# Designing a minibinder for leucyl/phenylalanyl-tRNA--protein transferase

The target is bacterial leucyl/phenylalanyl-tRNA--protein transferase.

Target sequence: MIWLSDKIEFPDYAYTTKDGIIALGGDLSAERLIFAYENGIFPWFSEDEPIVWYCPLKRMVLYPDHLRISKSMRRLINKGTFTITENKNFEEVIYNCKNIDRNDGLGTWITNEMEQAYINLHKKGIAKSIEVWQNDVLVGGLYGLEINDIFCGESMFSKVSNASKIAFIYLVKKSSYKLIDCQVYNSHLASLGAKEIERATFLKVLKNLD

Starting binder, the first template: REREIREVQEAIRRAAPILKAIFDELAARIPSQEELDRARIEAFEEYFEIKKRLLAIERRLRQ

Computed backbone of the complex, before any changes:
Amino acid sequence: MIWLSDKIEFPDYAYTTKDGIIALGGDLSAERLIFAYENGIFPWFSEDEPIVWYCPLKRMVLYPDHLRISKSMRRLINKGTFTITENKNFEEVIYNCKNIDRNDGLGTWITNEMEQAYINLHKKGIAKSIEVWQNDVLVGGLYGLEINDIFCGESMFSKVSNASKIAFIYLVKKSSYKLIDCQVYNSHLASLGAKEIERATFLKVLKNLD
Amino acid sequence: REREIREVQEAIRRAAPILKAIFDELAARIPSQEELDRARIEAFEEYFEIKKRLLAIERRLRQ
């Protein structure tokens, strides 16, 4: 791994550690974030850490036609007790993701700096959100970045059972993305048909090198 | 705190030429950007190995 300079660049993928870390430092400017995601690189770090940039050797993805919806989830969606919106309240979605994160091991600590950086990307039309409402209350959602024909899922939250899964199913079914980037293994997304693929395969799809 | 440091440095510079030479040597030993970055990476690597062990312990306690 390398410590980044002020230049908007990342080292060769061979510099990636066994833990998936490719670089440290830099900044969360829109230019660097966009460049990072365009190259399959994303930041993931805690408040007391430097910025940590990942490009995992295995990538968790969902191919949209591999989406699996259980009988119980299908019944729940068909009840119509949830209302789903897009880009209605990105700030509230990321705020809830930030404040619902816990000590569940790796945690998904969204720092204040990250929150503001992704709100700025939303203002630029790059970061997008899905909101799940029940009785006019925000009960779940997700946000991520639209990069080429790929949706890079950043985080999701659920205040009631299954609300984040509903958001994810909506994302996959209502979009024309060729791939959903889930970044790292997640058993909840695995139950929906997501799987790990080799980084080289992911990067080929991301960069349209098919 | 910077004012206190400057007051101490001023007093030392007035005290003896030997002390001035010591301060000049310390200033010349400020690490290069490359040395600083290498030290940061090494410190992070040690920290991250400890963090991984603590996270593994936490995961076992939650089972």

All structures and outcomes here are computed, not measured, and real binding may differ.

1. What does I41T do in the binder's second helix? Predicted binding is about the same, so the template is unchanged. Ile41 packs against the target's Met1, Ile2 and Trp3. Thr41 gives up that packing but hydrogen-bonds to Trp3, while the binder's Lys51 gains a hydrogen bond to the target's Ser46. These polar gains may offset the lost hydrophobic contact.

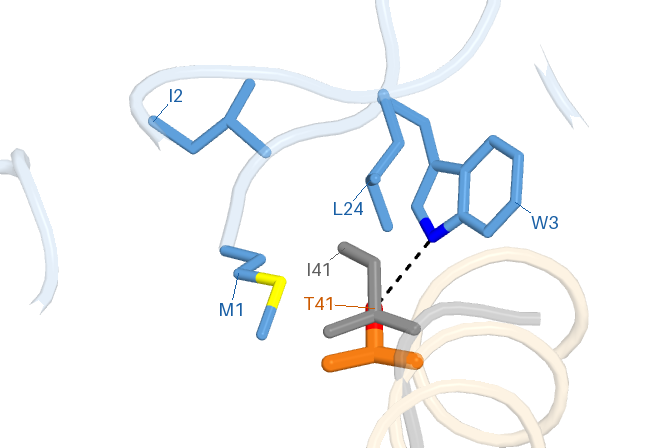
I41T beside Met1, Ile2, Trp3 and Leu24, with the old side chain in gray, the new one in orange and target residues in blue. Each close-up shows one of several predicted models, with close polar atoms joined by dashes; a bond that most other predictions lack is treated as absent in the text.

2. How does K51L+L55H, further along that helix, fare? It is predicted to bind far worse, and the template stays. Lys51 forms a salt bridge with the target's Glu49, and Leu55 rests on the target's Leu106. Leucine cannot pair with a charge, and histidine is a more polar partner for Leu106. Either could matter, but the model finds no reliable placement for this variant.

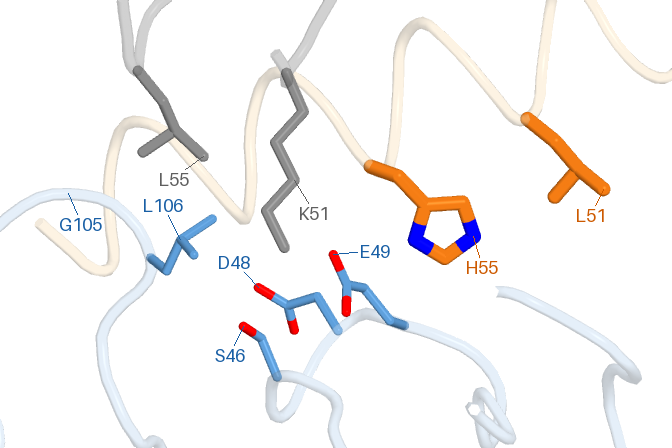
K51L+L55H laid onto the template's pose, near the target's Asp48, Glu49 and Leu106.

3. What follows from F44A+Y47M? The modelled interaction gets much weaker, with no dependable bound structure, and both changes are dropped. Phe44 sits among the target's Met1, Ile21, Leu24, Pro50 and Val52, a hydrophobic patch that alanine is too small to cover. Tyr47 lies against the target's Glu49 and hydrogen-bonds to it through a hydroxyl that methionine lacks. The two effects cannot be separated.

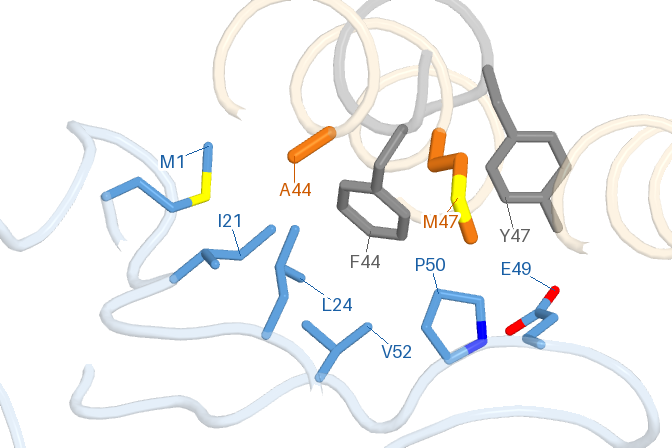
F44A+Y47M with the target's Met1, Ile21, Leu24, Glu49, Pro50 and Val52.

4. What is the effect of K52N, also in the second helix? It is predicted to diminish binding and is not kept. Lys52 packs against the target's Asp19 and forms a salt bridge with it, though it also lies near the target's positive Lys18. Asn52 makes no lasting contact. The binder's Glu49 no longer crowds the like charge of Asp19, but the lost salt bridge seems to outweigh any relief from repulsion.

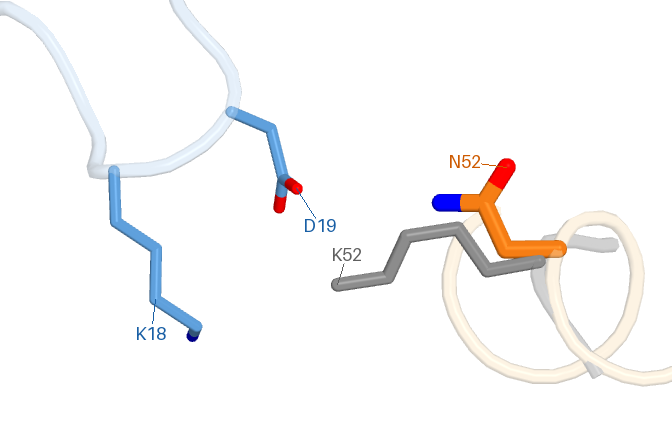
K52N with the target's Lys18 and Asp19.

5. And K52L, at the same position? This variant is far less likely to bind, by the model, and is discarded. Like asparagine, leucine cannot form the salt bridge to the target's Asp19, and it would also put a hydrocarbon beside charged groups. That may explain the larger loss, although the predicted pose is too uncertain to show it.

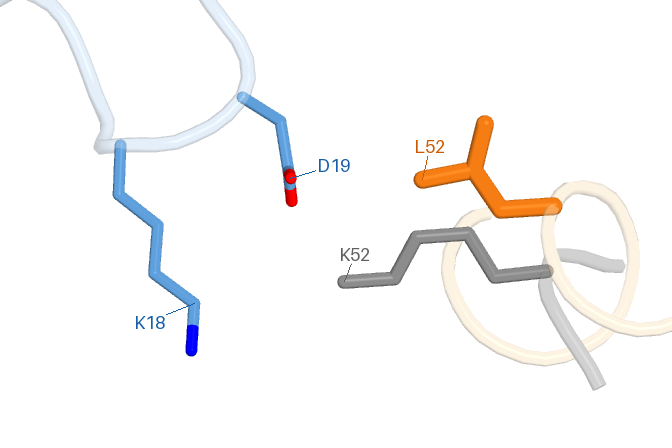
K52L beside the target's Lys18 and Asp19.

6. What happens when F44Y adds a hydroxyl to the ring? The variant is predicted to bind worse, so Phe44 remains. Tyr44 still reaches the target's Leu24, Pro50 and Val52 but loses phenylalanine's contacts with Met1 and Ile21. This nonpolar patch probably accommodates a hydroxyl poorly.

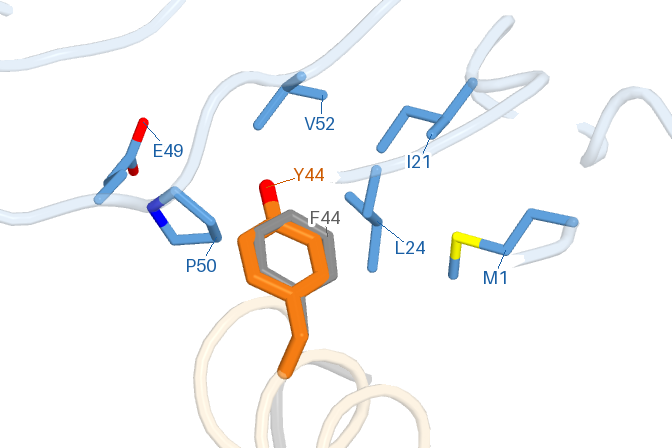
F44Y among the target's Met1, Ile21, Leu24, Pro50 and Val52.

7. How does the model treat I41P+E58D, both in the second helix? It predicts much weaker binding, and the template holds. Proline replaces the isoleucine that covers the target's Met1, Ile2 and Trp3, and it tends to disrupt a helix. Glu58 only grazes the target's Gly105, but aspartate also suits helices less well. With no trustworthy pose, neither change can be singled out.

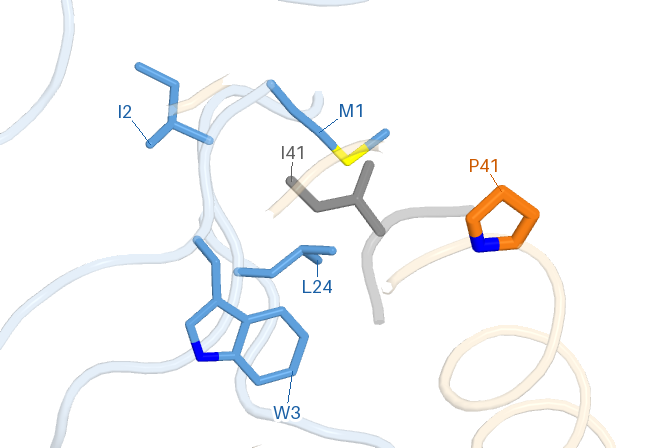
I41P laid onto the template's pose, by the target's Met1, Ile2, Trp3 and Leu24.

8. What comes of combining F44Y+E58D? The pair is predicted to diminish binding sharply and is set aside. No convincing complex emerges, whereas F44Y alone costs less and keeps part of its hydrophobic packing. E58D therefore seems to add to the loss. The faint contact between Glu58 and the target's Gly105 hardly explains that, so a less stable helix is one possibility.

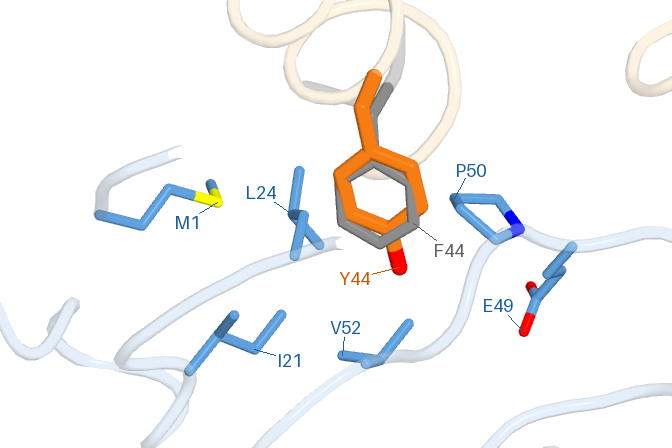
F44Y from the paired variant, with the target's Met1, Ile21, Leu24, Pro50 and Val52.

9. What about F48I+K52F, one helical turn apart? The modelled interaction gets far weaker, and neither change is retained. Phe48 lays its ring against the target's Asp19 and Ile21, and isoleucine offers a smaller surface. Phenylalanine at 52 removes the charge that pairs with Asp19. The placement is unresolved, but the result agrees with the other uncharged replacements for Lys52.

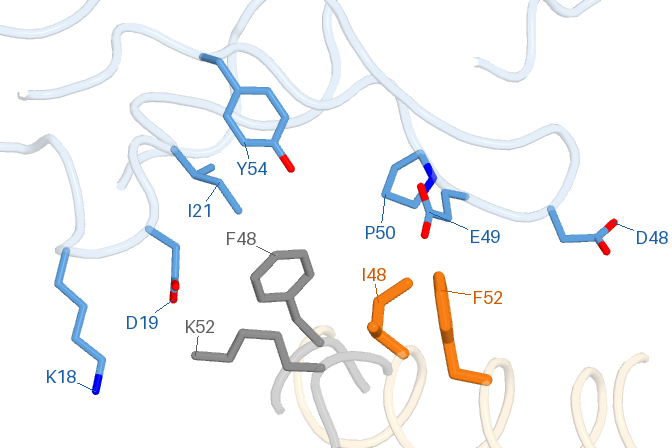
F48I+K52F laid onto the template's pose, near the target's Lys18, Asp19 and Ile21.

10. Where does I41N leave the design? It is less likely to bind, by the model, so Ile41 stays. Asn41 hydrogen-bonds to the target's Trp3 and the backbone of Met1, and still leans on Met1, but no longer packs on Ile2 or Trp3. Since threonine is tolerated, the position may prefer the branched, partly nonpolar shape that threonine shares with isoleucine.

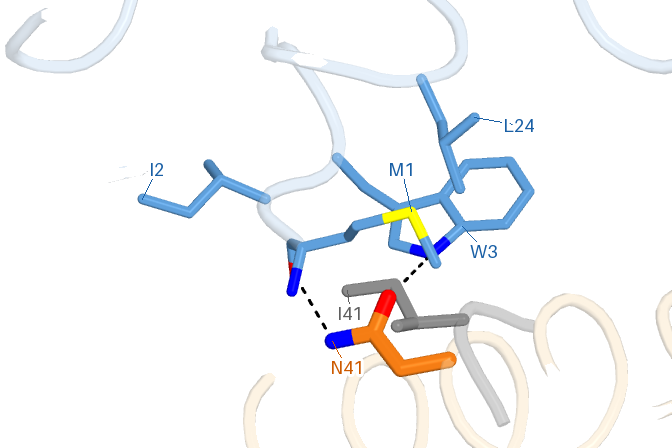
I41N with the target's Met1, Ile2, Trp3 and Leu24.

11. How does F48Y+R62Y compare with the template? It is predicted to bind worse and goes no further. Tyr48 packs against the target's Asp19 and Ile21 as phenylalanine does. In the binder's tail, Arg62 brushes the target's Asn103 and Asp104, while Tyr62 has no consistent partner. Such small differences do not clearly account for the result.

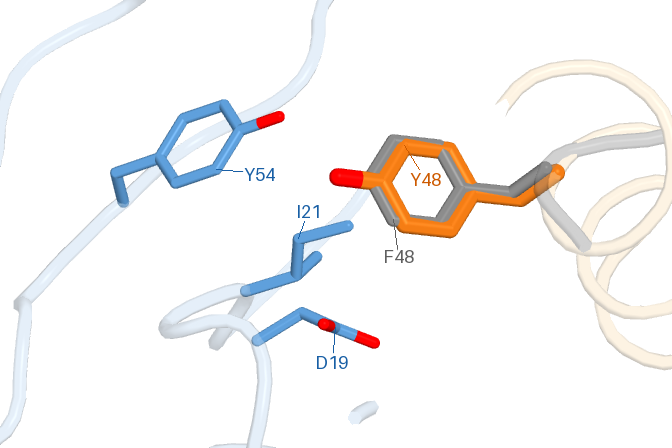
F48Y beside the target's Asp19, Ile21 and Tyr54.

12. What does K51R do, swapping one positive side chain for another? The modelled interaction gets weaker, and Lys51 is retained. Arg51 keeps the salt bridge with the target's Glu49 and adds packing against the target's Trp109. The contacts do not explain the loss, which shows that an added contact need not improve a prediction.

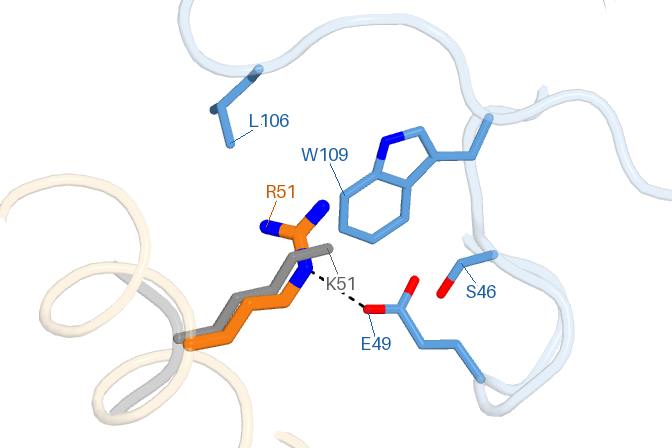
K51R with the target's Ser46, Glu49, Leu106 and Trp109.

13. What is the outcome of D37N+R62P, in the second helix and the tail? It is predicted to boost binding greatly and becomes the template. Asn37 packs on the target's Trp3 just as Asp37 does, while Pro62 loses arginine's glancing contact with Asn103 and Asp104. A neutral amide may suit the tryptophan ring better than a negative charge, but the contacts leave the gain unexplained, and neither change is tested alone.

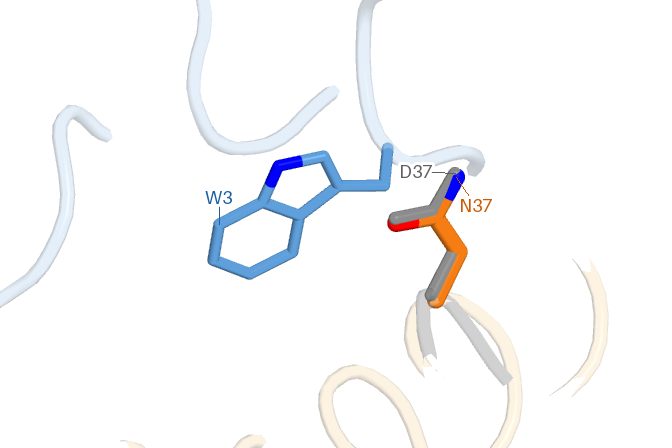
D37N next to the target's Trp3.

14. Turning to the first helix, what does Q9K+L19E do? It is predicted to bind far worse than the new template and is rejected. Gln9 packs on the target's Leu106 and Leu19 skims its Pro50, but neither charged replacement holds a contact. The binder's Ile12 also leaves Leu106, and its Ala16 and Pro17 leave the target's Asp48. Charges beside nonpolar partners may displace this helix.

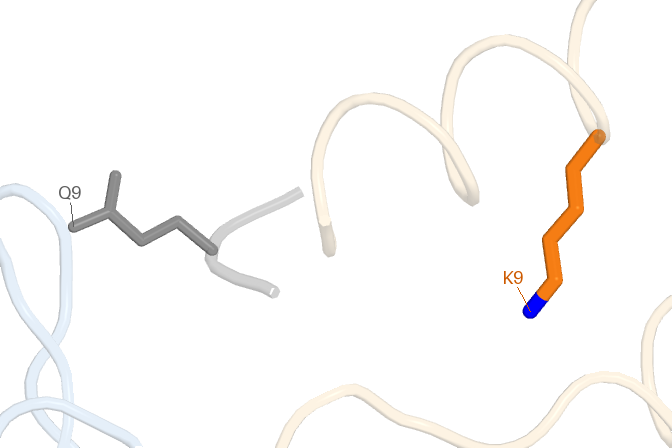
Q9K with the old binder laid onto the new pose, where no target residue is close enough to draw.

15. How does F23I, later in the first helix, turn out? The modelled interaction gets much weaker, so Phe23 stays. Its ring packs against the target's Trp3 and Pro50, while Ile23 has no stable contact with the target. Isoleucine is also hydrophobic, which suggests that the ring's reach and flat face are what count.

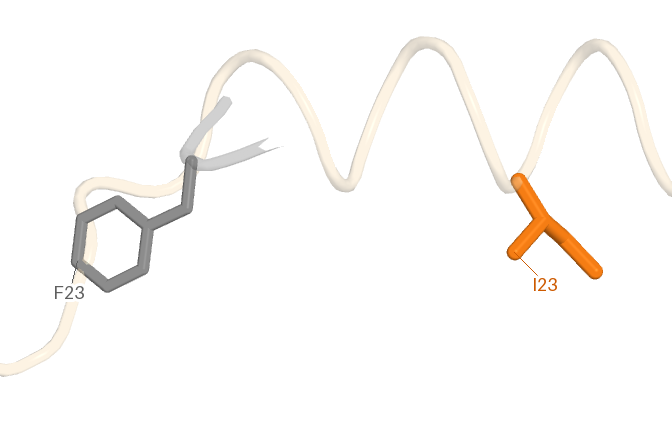
F23I with the old binder laid onto the new pose, where no target residue lies within drawing range.

16. What results from P17R, in the middle of the first helix? The variant is predicted to bind better and takes over as the template. Arg17 packs on the target's Asp48, as proline does, while the binder's Ile12 loses touch with the target's Leu106. No salt bridge appears. Removing a proline may steady the helix, and a positive charge may suit this acidic loop.

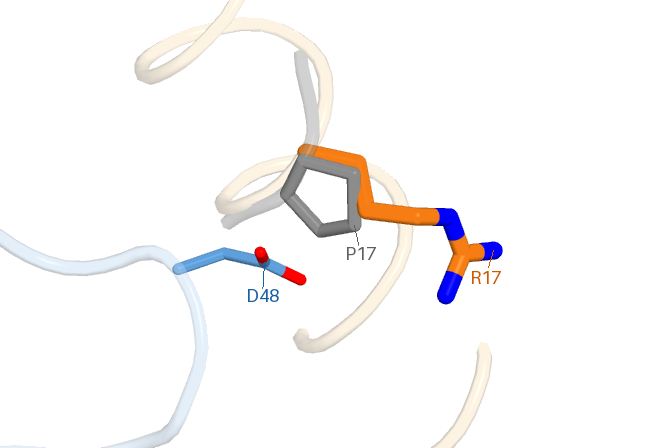
P17R beside the target's Asp48.

17. What does K20R+I41F do, with a change in each helix? It is predicted to diminish binding, and the template stands. Arg20 keeps lysine's packing on the target's Asp48 and adds a salt bridge. Phe41, however, trades isoleucine's contacts with the target's Ile2 and Trp3 for Met1, which the binder's Phe44 no longer touches. The bulky ring may disturb this packing, though neither change is isolated.

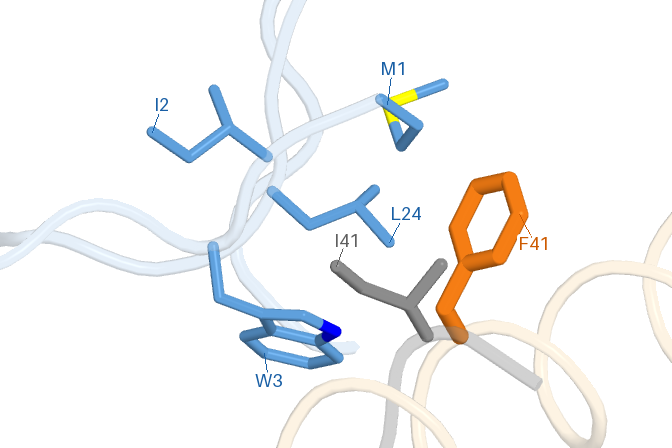
I41F with the target's Met1, Ile2, Trp3 and Leu24.

18. How does F23I+N37D fare? It is much less likely to bind, by the model, and is not adopted. Ile23 touches the target's Pro50 but loses phenylalanine's contact with Trp3, while Asp37 packs on Trp3 as asparagine does. F23I alone causes a large loss in the earlier template, so this variant reveals little about restoring aspartate.

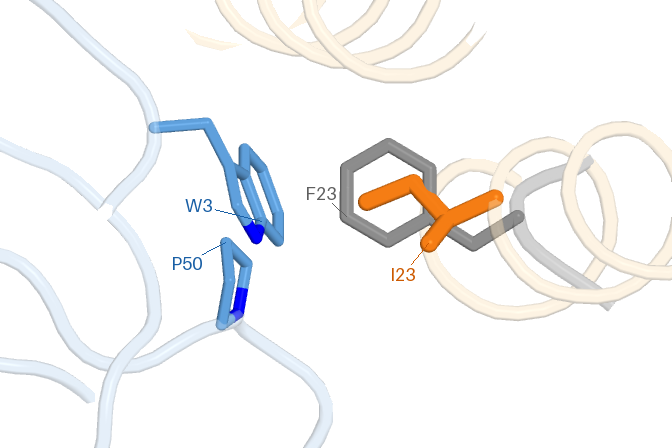
F23I from the paired variant, with the target's Trp3 and Pro50.

The best design overall carries P17R+D37N+R62P. It is predicted to bind far better than the starting binder, and the model is confident of its interface.

Final sequence: REREIREVQEAIRRAARILKAIFDELAARIPSQEELNRARIEAFEEYFEIKKRLLAIERRLPQ

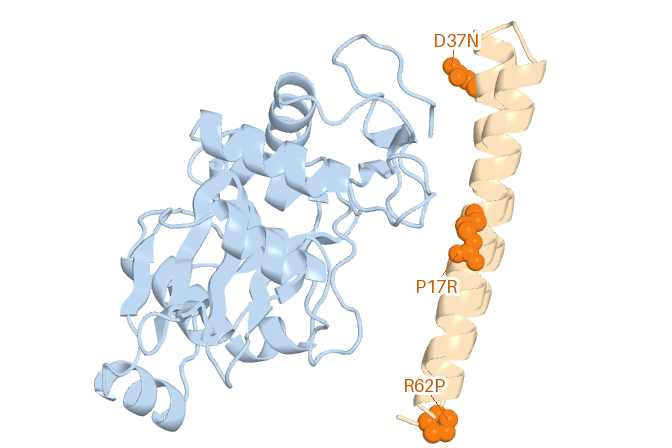
The final complex, with the target in pale blue, the binder in pale orange and the side chains that differ from the start as orange spheres.

The predictions favor a binder that covers the target's hydrophobic surface with closely fitting side chains. Phe44 sits on Met1, Ile21, Leu24, Pro50 and Val52, Phe23 spans Trp3 and Pro50, and Phe48 meets Asp19 and Ile21. Position 41 suits a branched residue, isoleucine or threonine. The binder's Asn37 and Arg40 add packing on Trp3, and its Glu45 on Met1.

Around this core, the model favors positive and hydrogen-bonding partners for the target's acidic loops: Lys52 for Asp19, Lys51 and Tyr47 for Glu49, and Arg17 and Lys20 alongside Asp48. Asn37 and Pro62 are supported only as a pair.

The predictions argue against uncharged residues at binder position 52, tyrosine at 44, isoleucine at 23, asparagine at 41 and arginine at 51. Evidence from paired changes also discourages proline or phenylalanine at 41, aspartate at 58, and adding charges at 9 and 19 together.